Target, a bacterial RelE/ParE family toxin from a type II toxin-antitoxin system: MKIIYKDTFVERFEKQLKYIAKNNPKSARKLKSELLQRIKSIPENPYLFRKSIYFENDSIRDLVHKGYTIVFRIHENQIELFGFIRFQEKPTD

Starting antibody Fv, heavy and light variable domains: VH: QVQLQQSAAELARPGASVKMSCKASGYTFTGDEFHWVKQRPGQGLEWIGYISSHNGYKEYNQNFKDKTTLTADKSSSTAYMQLNSLTSEDSAVYYCAREDLVSPFEYWGQGTLVTVSA VL: DIVLTQSPASLAVSLGQRATISCRASESLTDDGAYFLNWFQQTPGQPPKLLIYGAKILNSGVPARFSGSGSGTDFSLNIHPMEEDDTAMYFCQQYFDDPFTFGGGTKLEIK

Computed backbone of the complex, before any changes:
């Protein structure tokens, strides 16, 4: 099963990584690696991820990690990453 | 595809400086960090540091902080490394490397050989 | 600095058999379920080539006979079946903390 990285995902993900890296390049590197490794696990069991809260479509799923949501679509032969959303759900301090 | 082209081999004398380049070409830029790695003949690999071509932010391995100067030019997608006060210990191949967004250290230049001889 | 100790330093393997290369880190390379270890192949006169990242993830275009395993401080690269083109130096590399460091290398050749 192939992973497709759409521009709407790539641009947002890269922008966030650059923002973090301005003052904390170590944290940016760790976030990037953690998310990439989570993304690479999607094809093993893509339907184990929650149905997307942003779309009414059972083939659109959310990968949630550390206040970030990656939105992806499941096709027969591919996983299509097209959304990247930052939530600030955790209390500050 | 990203391709890294490094500058030609350098022959230098002790005490001199050399400056080498690493030009990234290719349609997709998925990161902006140029990493530099040293390899002496018959020896392993040493990470020197990196520079962001976007904003010039840089980090050095402490062992290279006084030996090297990293610079970059965003408009030409080129990173530069200057080696100062050359000694025989600086004779090595110097590689530049970049990550793809989805794989670290994916792209490597062909290397620049620096030879320091009296 | 995080020290990476590779073993063995040299390994000869018959065609079609399994080669196993170990990399031991002086501290854990795991954070939040992610692993911060790469494996590289290098043939003479060539730059390193990324084989595996995140300890276990096969890089695009790398043959499936390469695999990575391990966690914490102990990691392995496996090659099965061994082929003639696999004669090379192999390095592990950590990117968990600055400075990034490499293992000392393992020379792999056909027996």
């Amino acid at each position: 099963m192939k992973i497709i990285y759409k521009d709407t995902f790539v641009e947002r993900f890269e922008k966030q990584l650059k923002y973090i890296a301005k003052n904390n390049p170590k944290s940016a590197r760790k976030l990037k690696s953690e998310l990439l490794q989570r993304i690479k696990s999607i094809p093993e069991n893509p339907y184990l991820f929650r149905k997307s809260i942003y779309f009414e479509n059972d083939s659109i799923r959310d990968l949630v990690h550390k206040g970030y949501t990656i939105v992806f679509r499941i096709h027969e032969n591919q996983i299509e990453l097209f959304g990247f959303i930052r939530f600030q759900e955790k209390p500050t301090d | 595809q990203v391709q890294l082209q490094q500058s030609a081999a350098e022959l230098a004398r002790p005490g001199a400086s050399v400056k080498m380049s690493c030009k990234a070409s290719g349609y997709t830029f998925t990161g902006d960090e140029f990493h530099w790695v040293k390899q002496r003949p018959g020896q392993g690999l040493e990470w020197i540091g990196y520079i962001s071509s976007h904003n010039g932010y840089k980090e050095y391995n402490q062992n290279f902080k006084d030996k090297t100067t990293l610079t970059a030019d965003k408009s030409s997608s080129t990173a530069y490394m200057q080696l100062n006060s050359l000694t025989s210990e600086d004779s090595a191949v110097y590689y530049c490397a970049r990550e793809d967004l989805v794989s670290p250290f994916e792209y490597w230049g062909q290397g620049t050989l620096v030879t320091v001889s009296a | 600095d995080i020290v990476l100790t590779q073993s063995p330093a040299s390994l000869a393997v018959s065609l079609g058999q399994r080669a196993t290369i170990s990399c031991r880190a002086s501290e854990s390379l795991t954070d939040d379920g992610a692993y911060f270890l790469n494996w590289f192949q290098q043939t003479p006169g060539q730059p390193p080539k990324l084989l595996i990242y995140g300890a276990k993830i096969l890089n695009s275009g790398v043959p499936a006979r390469f695999s990575g395993s391990g966690s914490g401080t102990d990691f392995s690269l496996n090659i099965h079946p061994m082929e003639e083109d696999d004669t090379a130096m192999y390095f592990c590399q950590q990117y968990f903390d600055d400075p990034f460091t490499f293992g000392g290398g393992t020379k792999l050749e056909i027996k």

The site was mostly helical, with a hydrophobic patch around target Val10, Phe13 and Leu17 and a lysine-rich stretch that also held Arg29 and Glu34. Numbering is sequential along each chain. All structures and binding effects here were computed, and none has been tested experimentally.

## Design 1

When heavy-chain Leu101→Asp and light-chain Tyr35→His were modeled, the complex was destabilized. Leu101, in CDR-H3, had rested against target Phe13, whereas Asp only grazed target Tyr5 and Leu36. Light-chain His35 preserved the backbone hydrogen bond to target Gln37, so charge in a hydrophobic patch was the likelier problem.

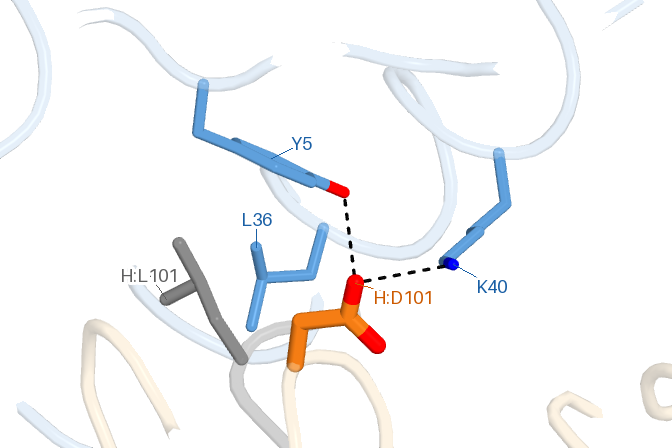
Heavy-chain Leu101→Asp near target Tyr5, Leu36 and Lys40, with the old binder overlaid on the new pose (old side chain gray, new orange, target blue). Here and below, any dashes link polar atoms that lie close in one sampled model; some don't hold up in repeat predictions, and the text doesn't count them.

## Design 2

Heavy-chain Phe29→Tyr and Val102→Leu, with light-chain Lys56→Arg and Phe100→Trp, were predicted to boost affinity. Tyr29 settled against target Val10, and the longer Leu102 reached target Phe13 while keeping Tyr5. Trp100 lay against target Arg29 as Phe had, and Arg56 made no lasting contact. Fuller hydrophobic packing plausibly helped, though no substitution was isolated. All four entered the current lead.

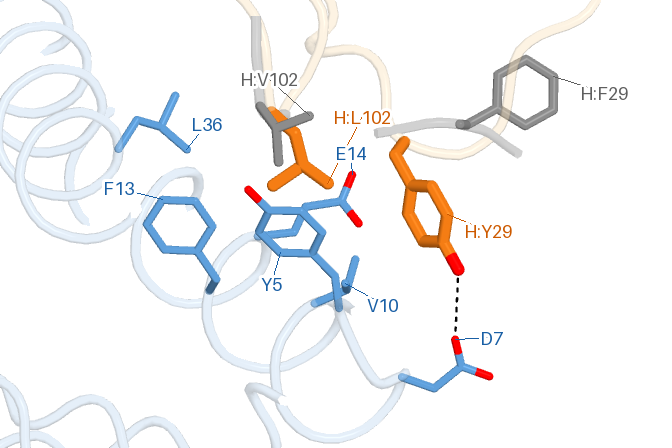
Heavy-chain Phe29→Tyr and Val102→Leu near target Tyr5, Val10 and Phe13.

## Design 3

In a word, the prediction for heavy-chain Leu101→Phe with light-chain Asp31→Arg, Asp32→Tyr and Ile57→Val was worse. Phe101 touched more of the hydrophobic patch, but neighboring Leu102 lost target Phe13. In CDR-L1, Arg31 paired with target Glu34 but sat near target Lys30 and Lys66, whose salt bridges to the two aspartates were gone. Val57 lost target Gln37. Any of these could have contributed.

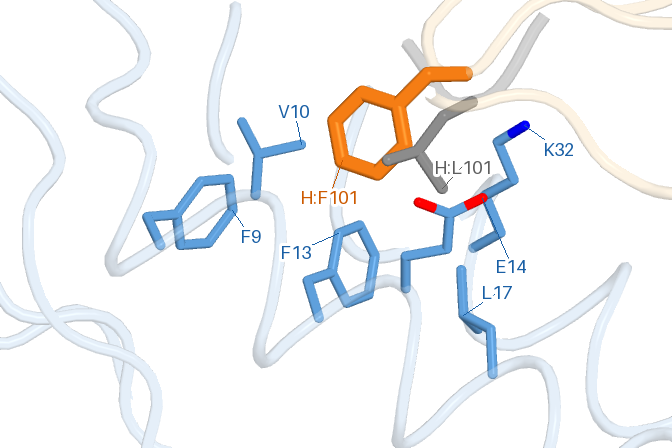
Heavy-chain Leu101→Phe near target Phe9, Val10, Phe13 and Glu14.

## Design 4

When light-chain Phe36→Asn was modeled alone, the complex was strongly destabilized. The CDR-L1 ring had covered target Lys30, Ser33 and Glu34, while Asn merely brushed Ser33. Even a polar helix offers carbon surface to an aromatic ring, and the small amide probably left it uncovered.

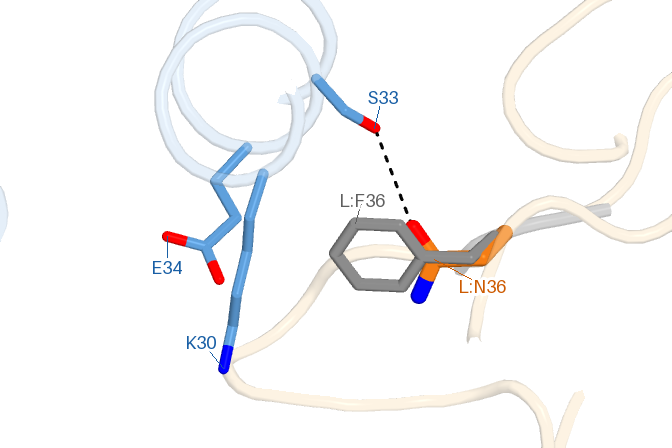
Light-chain Phe36→Asn near target Lys30, Ser33 and Glu34.

## Design 5

Heavy-chain Tyr29→Ile and Tyr57→Asn, with light-chain Asp32→Leu and Asp98→Glu, compromised predicted affinity. Ile29 retained target Val10, and Glu98 still paired with target Arg29. However, Asn57 gave up the CDR-H2 tyrosine's packing on target Lys22 and Pro25 and its hydrogen bond to the Lys22 backbone. Leu32 touched target Lys66 without a salt bridge. These losses may have added up.

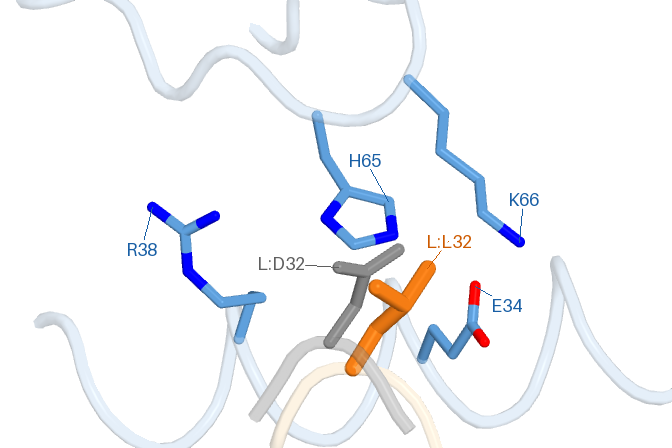
Light-chain Asp32→Leu near target Glu34, His65 and Lys66.

## Design 6

Heavy-chain His54→Phe was best summed up as neutral in the model. His had made no consistent contact from CDR-H2, and Phe leaned against target Lys22. Touching a flexible lysine perhaps offered little. The current lead kept His54.

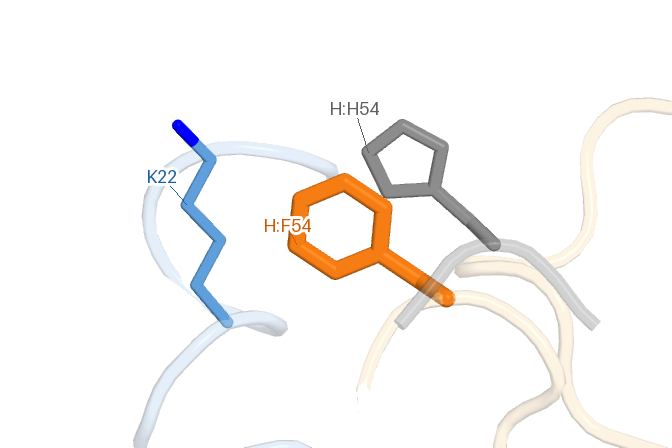
Heavy-chain His54→Phe beside target Lys22.

## Design 7

Modeling heavy-chain Tyr57→Phe with Leu102→Asn strongly destabilized the complex. Phe57 still packed against target Lys22 and Pro25 and added Ala21 but, lacking a hydroxyl, lost the hydrogen bond. Asn102 kept target Tyr5 and lost Phe13. The missing bond, a polar group in the hydrophobic patch, or both could have been responsible.

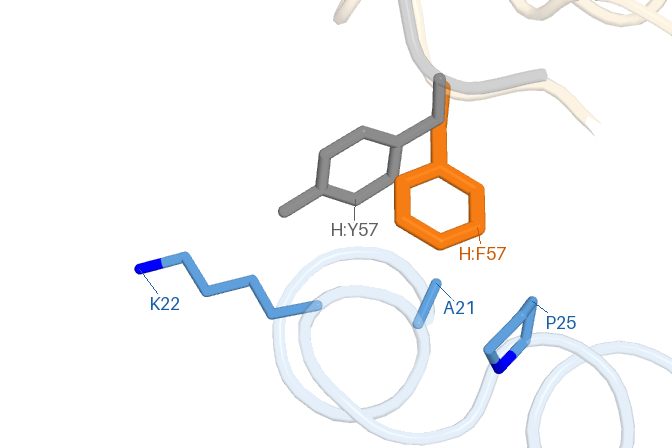
Heavy-chain Tyr57→Phe near target Ala21, Lys22 and Pro25, with the old binder overlaid on the new pose.

## Design 8

Heavy-chain Asn55→Asp and Leu101→Phe were expected to weaken binding. Asp55 lost a faint contact with target Lys22. Phe101 traded target Glu14 for Phe9 and Val10, and heavy-chain Leu102 again lost target Phe13, suggesting that the ring crowded its neighbor. Despite new hydrogen bonds elsewhere, the salt bridge from heavy-chain Glu33 to target Arg29 also disappeared.

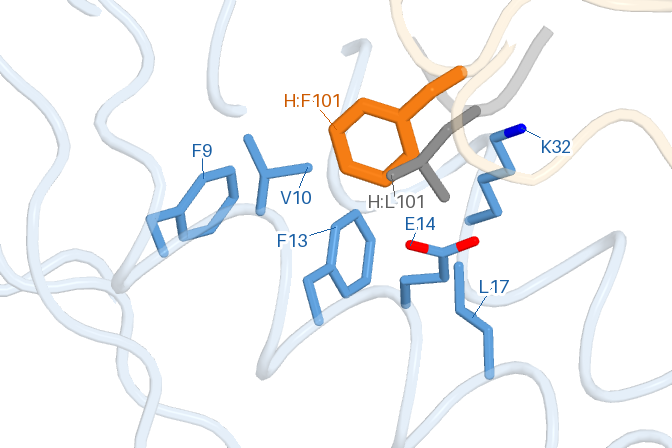
Heavy-chain Leu101→Phe near target Phe9, Val10, Phe13 and Glu14.

## Design 9

For heavy-chain Glu33→Arg with light-chain Tyr95→Ser, the computed verdict was much worse. Reversing the CDR-H1 charge removed the salt bridge to target Arg29. In CDR-L3, Tyr95 had hydrogen-bonded to target Ser33 and Gln37, and Ser was apparently too short to reach either. Their separate costs remained unknown.

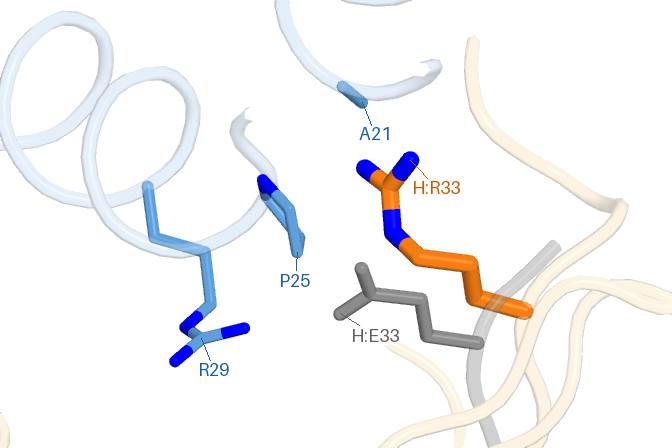
Heavy-chain Glu33→Arg near target Ala21, Pro25 and Arg29.

## Design 10

When light-chain Asp31→Glu and Asp32→Asn were modeled, the complex was stabilized. Glu31 kept the salt bridge to target Lys30. Asn32 gave up the one to target Lys66 but packed against and hydrogen-bonded to target Glu34, and light-chain Phe96 gained contacts with target Lys30. A neutral amide may have suited this mixed-charge surface better than a second acid. Both substitutions joined the current lead.

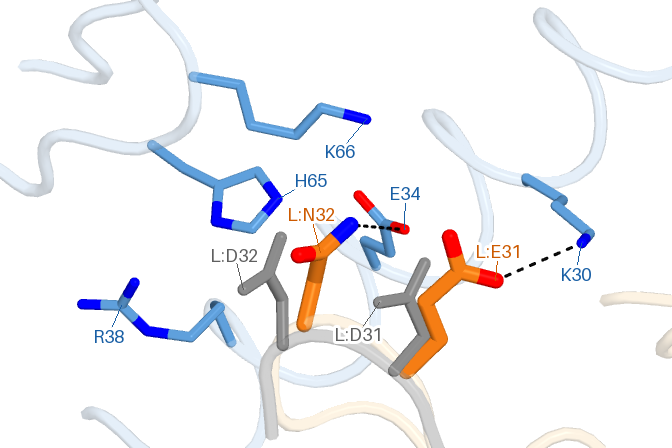
Light-chain Asp31→Glu and Asp32→Asn near target Lys30, Glu34 and Lys66.

## Design 11

Light-chain Asn32→Arg and Ile57→Met sharply compromised predicted affinity. Arg32 formed a salt bridge with target Glu34 but brought positive charge close to target Lys66. In CDR-L2, Met57 kept target Lys40 and lost Gln37, as Val had. Repulsion and poorer packing may have outweighed the new ion pair.

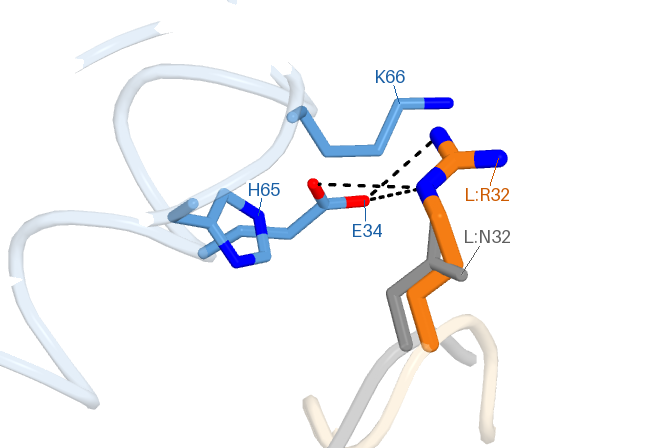
Light-chain Asn32→Arg near target Glu34, His65 and Lys66.

## Design 12

Heavy-chain Leu101→His with light-chain Asp98→Asn came out much worse in the model. The more polar His only skimmed target Phe13 and Glu14, where Leu had packed. Uncharged Asn98 lost its salt bridge to target Arg29, and so did heavy-chain Glu33. Both regions probably suffered.

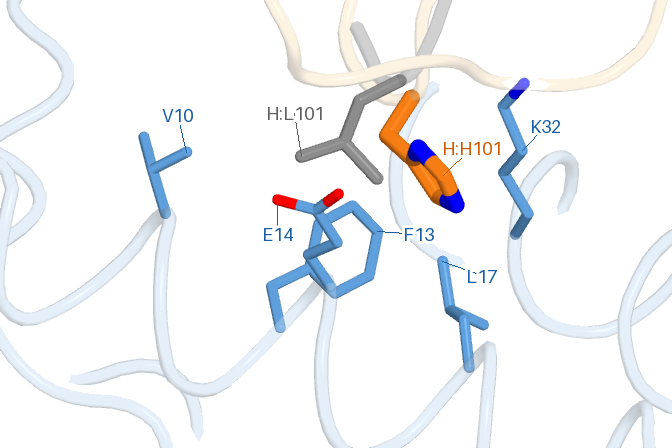
Heavy-chain Leu101→His near target Phe13, Glu14 and Lys32.

## Design 13

When heavy-chain Gly31→Tyr was modeled alone, the complex was stabilized. Gly, in CDR-H1, had scarcely reached target Lys18. Tyr nestled against target Glu14, Leu17, Lys18 and Ala28, with a backbone hydrogen bond to Glu14, while heavy-chain Thr30 and His54 also engaged target Lys18. The ring seemingly filled vacant space between helices. This design became the current lead.

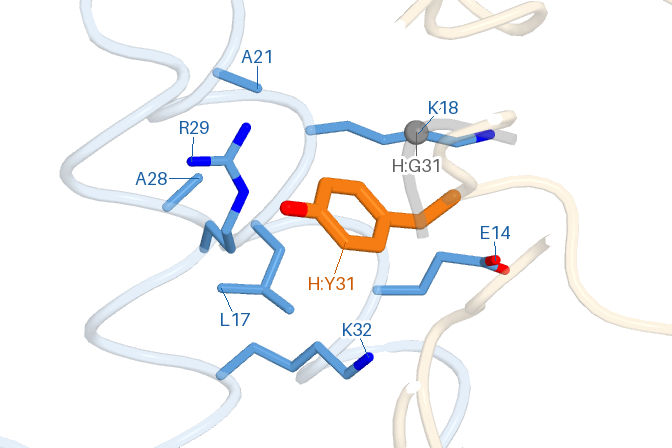
Heavy-chain Gly31→Tyr near target Glu14, Leu17, Lys18 and Ala28, with the old binder overlaid on the new pose.

## Design 14

Heavy-chain Ser103→Trp and light-chain Phe36→Leu were predicted to reduce affinity severely. Trp103 reached target Lys40 but lost the serine's backbone hydrogen bond to target Lys32. Leu36 made only glancing contact with target Lys30 and Ser33. Taken with the Asn result, this suggested that position 36 needed a broad ring, although Trp103 may have shared the blame.

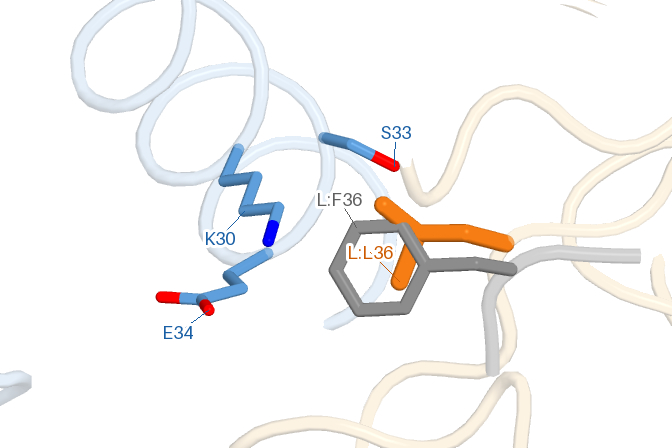
Light-chain Phe36→Leu near target Lys30, Ser33 and Glu34.

## Design 15

The prediction for heavy-chain Glu99→Gln with light-chain Ala34→Arg, Tyr35→His and Ile57→Gln was, in short, much worse. Previously, Glu99 had paired with target Lys32, Ala34 had touched target Glu34, and Tyr35 and Ile57 had met target Gln37. The model found no reliable binding arrangement, so new contacts could not explain the result.

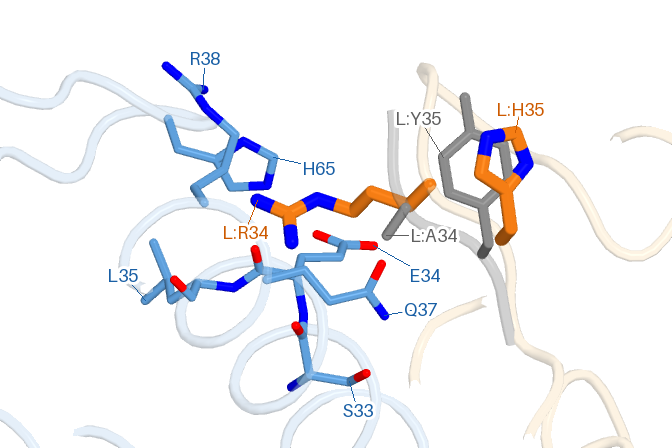
Light-chain Ala34→Arg and Tyr35→His near target Ser33, Glu34 and Gln37, with the variant overlaid on the earlier design's pose.

## What the predictions favor

Design 13 was the best overall, with a confidently modeled interface and far better predicted binding than the start. It carried heavy-chain Phe29→Tyr, Gly31→Tyr and Val102→Leu, and light-chain Asp31→Glu, Asp32→Asn, Lys56→Arg and Phe100→Trp.

Its sequence: VH: QVQLQQSAAELARPGASVKMSCKASGYTYTYDEFHWVKQRPGQGLEWIGYISSHNGYKEYNQNFKDKTTLTADKSSSTAYMQLNSLTSEDSAVYYCAREDLLSPFEYWGQGTLVTVSA VL: DIVLTQSPASLAVSLGQRATISCRASESLTENGAYFLNWFQQTPGQPPKLLIYGARILNSGVPARFSGSGSGTDFSLNIHPMEEDDTAMYFCQQYFDDPWTFGGGTKLEIK

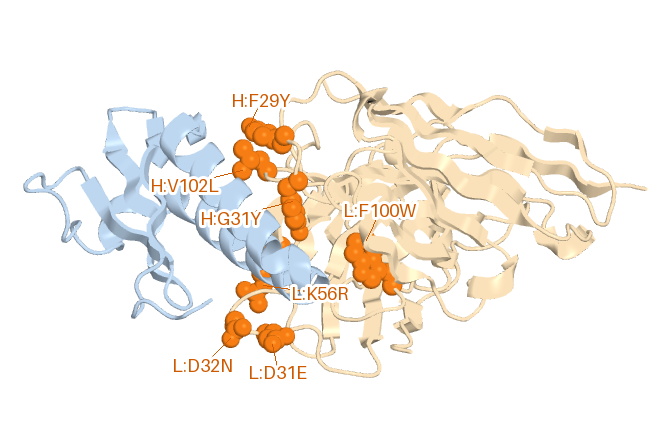
The final complex, with the target pale blue, the binder pale orange and side chains that differ from the start as orange spheres.

The clearest preferences, each from a single substitution, were for aromatic rings: heavy-chain Tyr31 against target Glu14, Leu17 and Lys18, and light-chain Phe36 against target Lys30 and Ser33.

Combined substitutions gave less certain guidance. The predictions favored leucines at heavy-chain 101 and 102 over target Phe13, and acids facing the target's positive charges: heavy-chain Glu33 and light-chain Asp98 at Arg29, light-chain Glu31 at Lys30, and possibly heavy-chain Glu99 at Lys32. They also favored neutral light-chain Asn32 beside target Glu34, light-chain Tyr95 and Ile57 at target Gln37, and heavy-chain Tyr57 at target Pro25.

The changes to avoid were polar or oversized residues in the leucine pair, smaller side chains at light-chain 36, loss of the acids around target Arg29, and arginines near target Lys30 and Lys66. An added contact did not by itself improve predicted binding, especially when an established one was lost.